# A helical minibinder against a Leuconostoc molecular chaperone

An aspartate sits amid the leucines and methionines of this mostly helical site on a molecular chaperone from Leuconostoc. Facing it is a minibinder of 65 residues.

The target, possibly one domain of the full protein: MAVSTEKIKLNKFGLTKTVPVRMTIGQFDKMNELGIELLEHDQKMLENSEGMTTLDYMLAERRVQKLMFDFVQDTFSLTDEEILKIKDSVDATQFKEAFSYISDRLRGVTDKQYEEAVKREKALREKEAKEDPKEGSVELAD

The starting binder: SFFYLLFYMRDIVFKYGVGASKKDKLELYNKMAEALLAFANGDIDEDETIEAFDKALEEFKKKQK

A model of the two together, with the target as the first chain:
Amino acid sequence: MAVSTEKIKLNKFGLTKTVPVRMTIGQFDKMNELGIELLEHDQKMLENSEGMTTLDYMLAERRVQKLMFDFVQDTFSLTDEEILKIKDSVDATQFKEAFSYISDRLRGVTDKQYEEAVKREKALREKEAKEDPKEGSVELAD
Amino acid sequence: SFFYLLFYMRDIVFKYGVGASKKDKLELYNKMAEALLAFANGDIDEDETIEAFDKALEEFKKKQK
């Protein structure tokens, strides 16, 4: 019995490659563990927020970035040079978009479904911004 | 869509949480995290999850007055 394979484009990261990824239980576990760790990280940060310095916030964000880049490197078997190229090619907003894309693809969302979801979110954000900018739609990247 | 929703909820807390009490920030975050986990369990869809985020945000905004 063959394990399904998803071919995932890395162009949103600034790389010119498509990587086949085997959808093993191990791969799903790694993705779930990352999600859990990010949620726990955020909860702990908020619990300690009154005592945190600017440096503490910077270190916390660096840890989040390290976790995400380590996941990407492991999942796609990227070299350190390729990781450095990503860091040279995209800003934080573009990185989050690229990360959301690959995470959806790894859960079986098609490229078409992903593009439809992004288009729907952008339309909703534009409508909310027009209705009441003071109430504030989410201003940061999708 | 799990990580999209996770980034969405994080952006809400870090944007609207500035100046709010720790209690209120955690309440907002935990309500959104509950909705995200319900999404991950298949109990609600993405649109329902975003609606839950928006509801939690509206309740949070009322407390800031």

Every structure and effect described here is computed rather than measured. Each step modifies the baseline, meaning the best design so far.

## The binder's contacts around target Asp42 and Gln43

For the R10Y+D11N variant, predicted affinity declines sharply. On the binder's first helix, Arg10 forms salt bridges with that aspartate, target Asp42, and with target Glu61, while binder Asp11 pairs with target Lys96. With both charges gone, the binder cannot be placed reliably, which suggests that at least one of them matters.

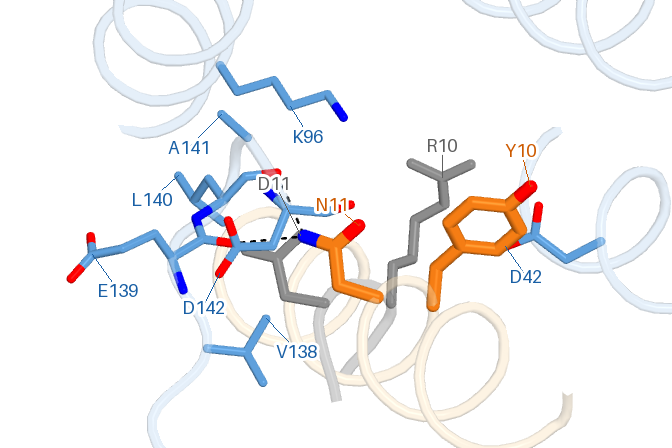
R10Y+D11N near target Asp42 and Lys96, with old side chains gray, new ones orange and target residues blue. Dashes in these pictures mark polar contacts in a single prediction; the discussion ignores those that don't recur across predictions.

The predicted verdict on F2L+R10Q is weaker binding. Binder Gln10 hydrogen-bonds to target Asp42 but cannot replace the salt bridges. Binder Phe2 rests on target Gly35, whereas leucine only grazes target Arg107. Either loss could be responsible.

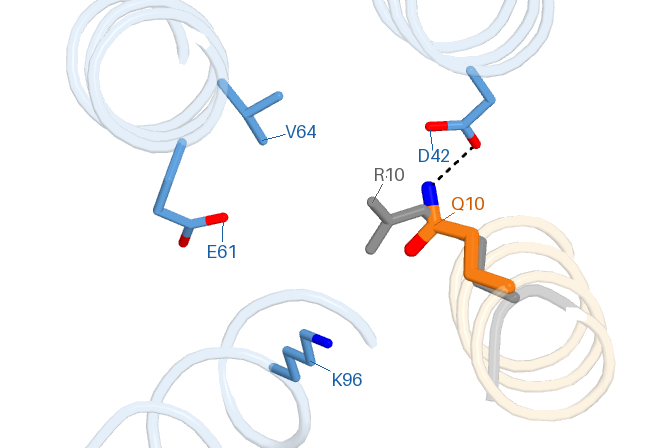
R10Q with target Asp42, Glu61, Val64 and Lys96.

L26M+N30Q, placed in the baseline's second helix, shifts predicted binding unfavorably. Binder Met26 keeps the leucine's contacts and also reaches target Gln43, but binder Gln30 loses the hydrogen bond that asparagine makes to that residue. Binder Tyr29 also loses its bond to target Asp42, and binder Leu36 leaves target Leu39, so the longer side chains may disturb how this helix sits.

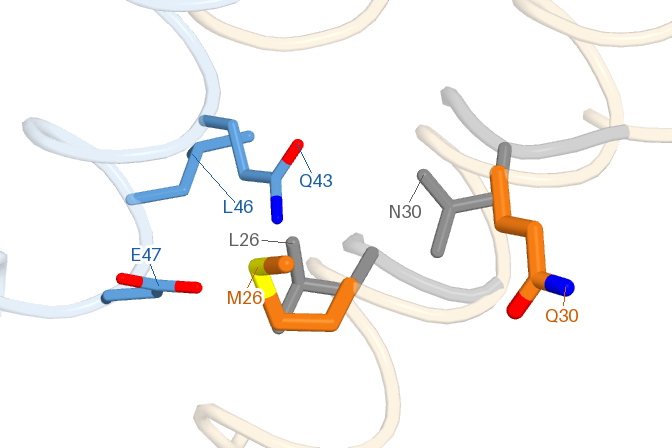
L26M+N30Q with target Gln43, Leu46 and Glu47.

## The nonpolar face of the first helix

For F7W+K61Q, computed affinity declines. Binder Phe7 lies against target Met68, Lys96 and Phe99, and tryptophan gives up the last of these. The links from binder Asp11 to target Lys96 and from binder Tyr4 to target Glu121 weaken too, losing a salt bridge and a hydrogen bond. Binder position 61, on the third helix, has no lasting target contact either way, so the bulkier ring is the likelier cause.

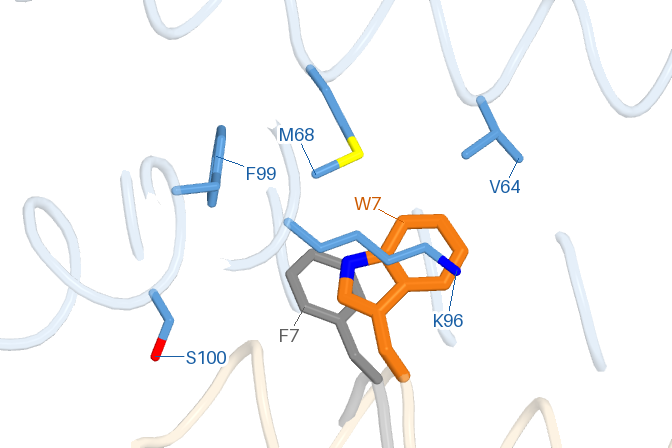
F7W among target Met68, Lys96 and Phe99.

With F7T+Y16Q, the verdict is much weaker predicted binding. No dependable bound arrangement emerges. Since binder Tyr16 has no stable contact to lose, I suspect that threonine is too small and polar to cover the surface beneath binder Phe7.

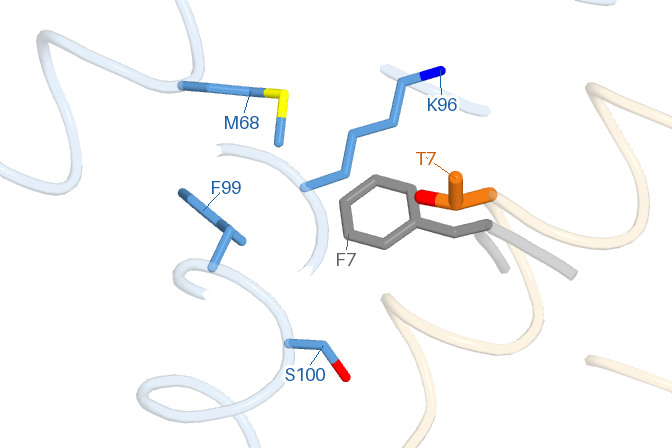
F7T with target Met68, Lys96, Phe99 and Ser100.

Putting L6D+K61E into the baseline sharply lowers expected affinity. Binder Leu6 normally nestles against target Leu38 and Leu39, and the variant has no well-defined placement. Burying a carboxylate against leucines would cost it its water without supplying a partner, a plausible reason for the drop.

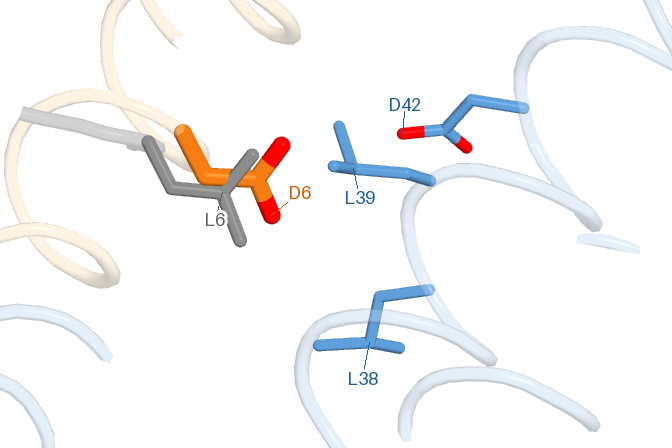
L6D beside target Leu38, Leu39 and Asp42.

For F2Q+F3A, modelled affinity falls steeply. Binder Phe3 fills a pocket lined by target Met31, Leu34, Gly35, Phe99 and Ser103, with binder Phe2 alongside. Without the two rings, the complex becomes uncertain. Emptying the pocket is probably the larger cost, though this step cannot separate the replacements.

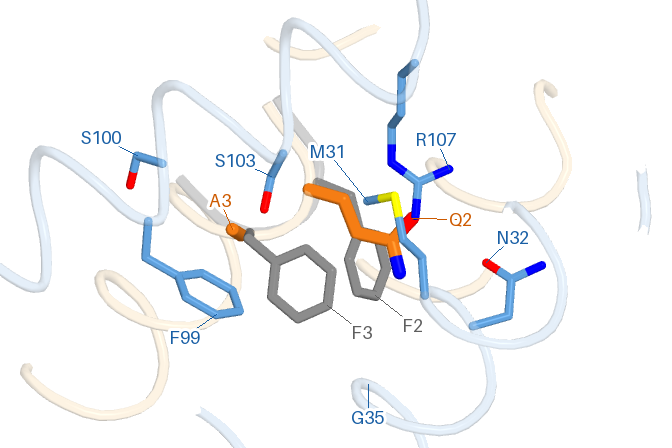
F2Q+F3A near target Met31, Gly35, Phe99 and Ser103.

## The second helix against target Leu39

The predicted verdict on Y29F+A40H is improved binding. Binder Tyr29 hydrogen-bonds to target Asp42 and the backbone of target Leu39. Phenylalanine gives up both bonds, keeps the packing against target Asp42, Gln43 and Leu46, and adds packing against Leu39. Perhaps the hydroxyl's bonds do not repay the cost of burying it. Binder His40 brushes target Asn32 and Arg107, where alanine has no lasting contact, so it may contribute too. Both replacements enter the baseline.

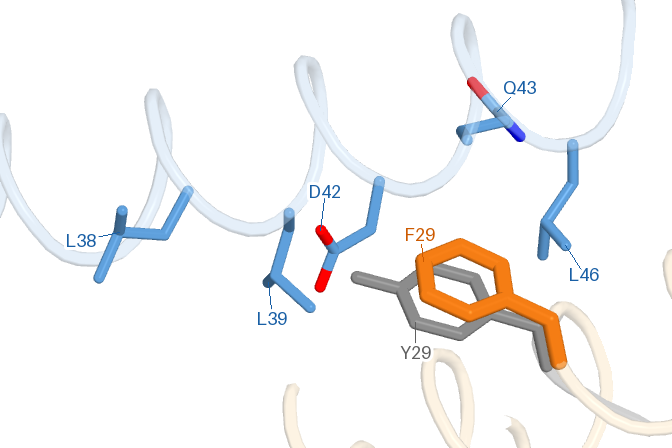
Y29F with target Leu39, Asp42, Gln43 and Leu46.

## The first helix's pocket and flanks

F3R+D54E, added to this baseline, shifts predicted binding very unfavorably. Binder Phe3, which now also touches target Leu38, gives way to a charged side chain, and no reliable complex results. Binder Asp54 lies near the like charge of target Glu128, but glutamate preserves that charge, so arginine in a nonpolar pocket is the stronger suspect.

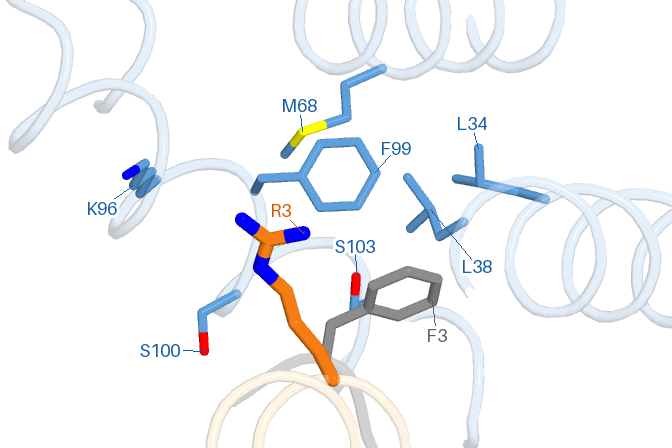
F3R among target Leu34, Leu38, Phe99 and Ser103.

For D11E+F14L, predicted affinity holds about steady. Binder Glu11 maintains the salt bridge to target Lys96. Binder Leu14 loses the phenylalanine's contact with target Met45, and binder Tyr4 loses a hydrogen bond that it makes to target Arg125 in this baseline. Those contacts look dispensable, unless the glutamate compensates. The baseline stays as it is.

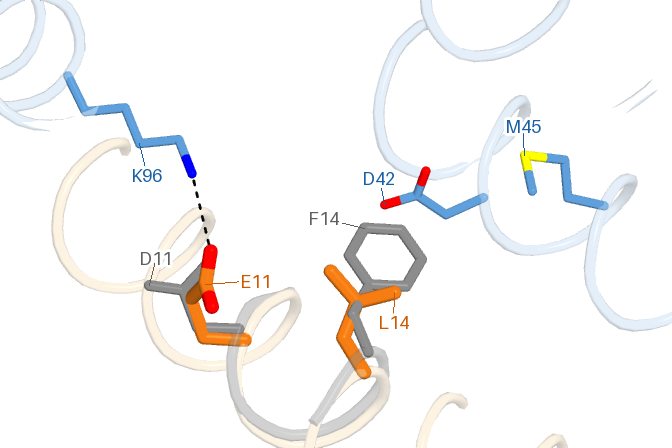
D11E+F14L with target Asp42, Met45 and Lys96.

## Along the target from Leu38 to Glu50

The computed verdict on L6M+K22L is far weaker binding. Binder Met6 still touches target Leu38 and Leu39. Binder Leu22 stays against target Glu47 but loses the lysine's hydrogen bond to its backbone. These modest contact changes do not explain so large a drop; the lost charge beside an acidic patch or methionine's different shape may be involved.

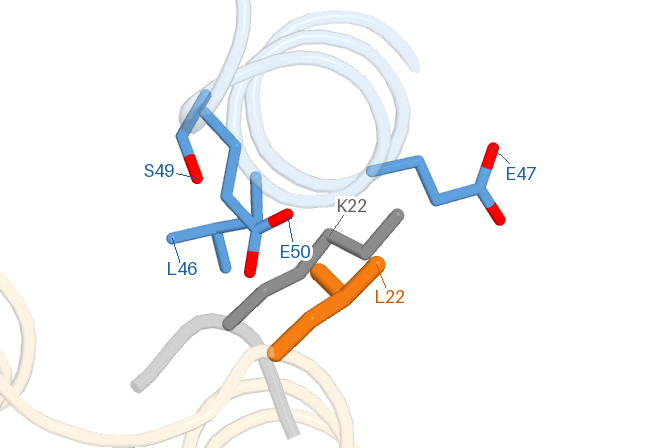
K22L near target Leu46, Glu47, Ser49 and Glu50.

L6D+L26V in the baseline greatly reduces expected affinity. The binder has no trustworthy placement, as in the earlier step with aspartate at its position 6, which again points to a charge facing target Leu38 and Leu39. Shortening binder Leu26, which lies against target Leu46 and Glu47, may add to the cost.

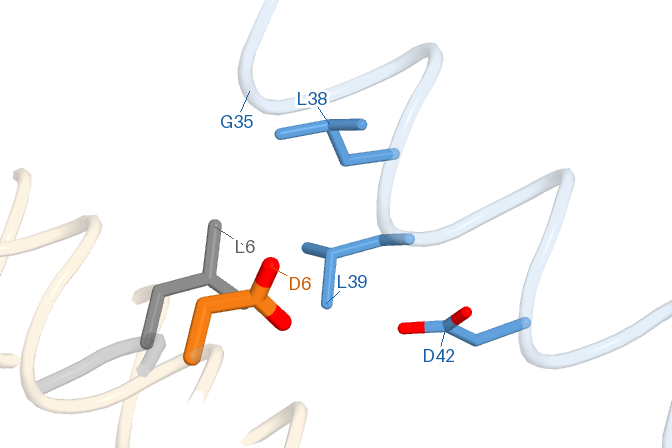
L6D with target Gly35, Leu38, Leu39 and Asp42.

For Y8R+K25R, modelled affinity declines. Binder position 8 trades packing against target Arg125 for a salt bridge with target Glu121, while binder Arg25 reproduces the lysine's contacts with target Leu46 and Ser49. Binder Tyr4 loses its bond to target Arg125, but that loss is tolerated in D11E+F14L. The cause is unclear, although a new salt bridge evidently guarantees no gain.

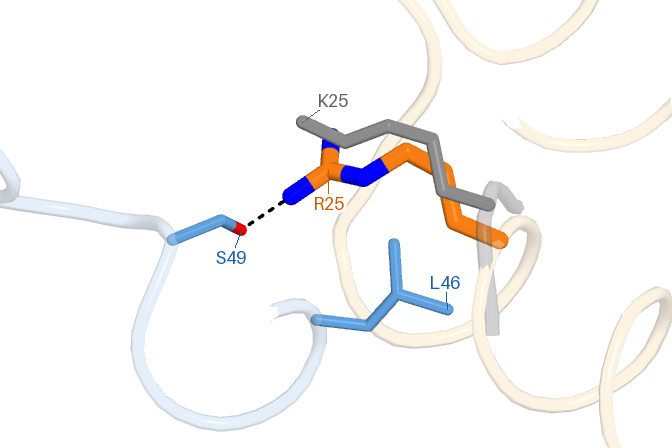
K25R beside target Leu46 and Ser49.

With K22R+K23D, the verdict is stronger predicted binding. Binder Arg22 lacks the lysine's hydrogen bond to the backbone of target Glu47, yet lies against both Glu47 and Glu50. Its broad, positive guanidinium group may suit this acidic edge. Binder position 23 makes no persistent target contact before or after, though an indirect effect remains possible. Both replacements are carried forward.

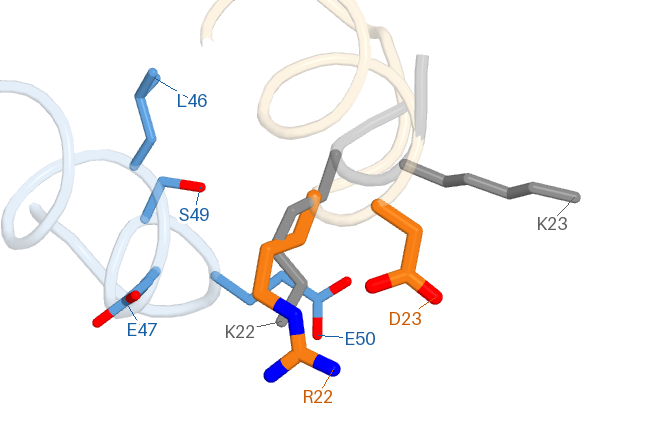
K22R+K23D with target Leu46, Glu47, Ser49 and Glu50.

L6Q+K25R, placed in the updated baseline, shifts computed binding unfavorably. Binder Gln6 keeps contact with target Leu38 and hydrogen-bonds to the backbone of target Gly35, but lets go of target Leu39. Binder Arg25 this time loses the bond to target Ser49, and binder Tyr4 loses a backbone hydrogen bond to target Ser100. The new polar contact apparently cannot offset these losses.

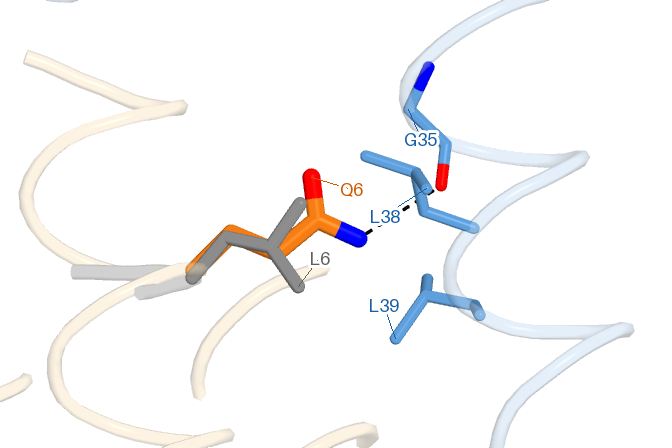
L6Q with target Gly35, Leu38 and Leu39.

For L6Q+N30D, predicted affinity declines. Binder Gln6 makes the same trade, while binder Asp30 only skims target Gln43, where asparagine forms a hydrogen bond. Both glutamine variants suggest a preference for leucine at binder position 6, although neither isolates it.

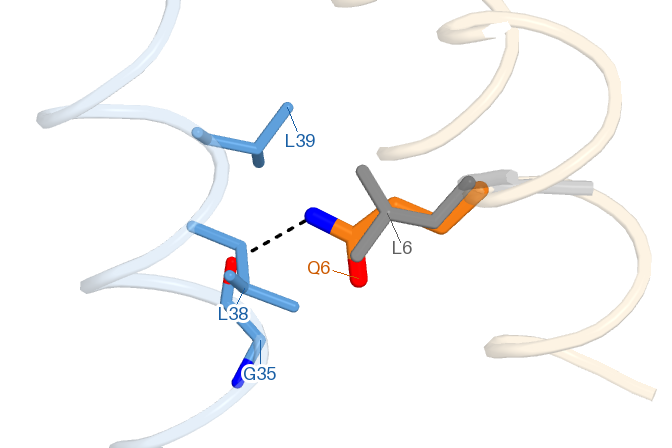
L6Q in this variant, beside target Gly35, Leu38 and Leu39.

## The whole interface

The best design carries K22R+K23D+Y29F+A40H and is predicted to bind far better than the starting binder, with a confidently modelled interface.

Its sequence: SFFYLLFYMRDIVFKYGVGASRDDKLELFNKMAEALLAFHNGDIDEDETIEAFDKALEEFKKKQK

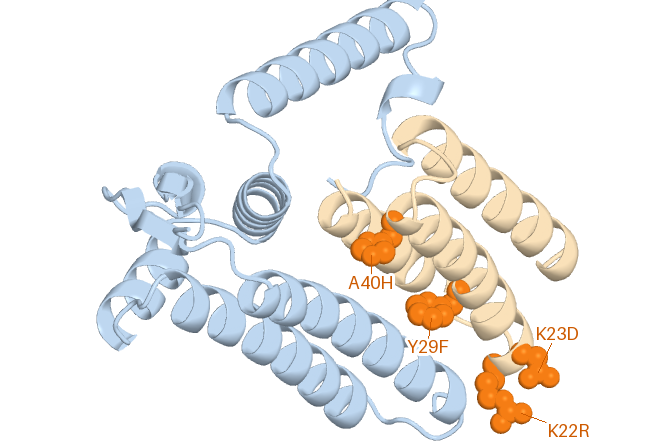
The final complex, with the target pale blue, the binder pale orange and side chains that differ from the start as orange spheres.

Because the replacements come in pairs, preferences at single positions are inferences. On the binder's first helix, the predictions favor a closely fitted nonpolar face: Phe3 in the pocket between target Leu34 and Phe99, Leu6 against target Leu38 and Leu39, and Phe7 against target Met68 and Phe99. Beside it they favor complementary charges, with binder Arg10 bridging target Asp42 and Glu61, and either acidic residue at binder position 11 facing target Lys96. Binder position 14 appears more forgiving.

On the binder's second helix, they favor Phe29 and Leu26 over target Leu46, Asn30 bonded to target Gln43, and Arg22 beside target Glu47 and Glu50. Binder His40 and Asp23 accompany the gains, with uncertain roles. The changes to avoid in the binder are charged or polar side chains at positions 3, 6 and 7, a much smaller residue at 3, a larger ring at 7, and loss of the positive charge at 10 or 22.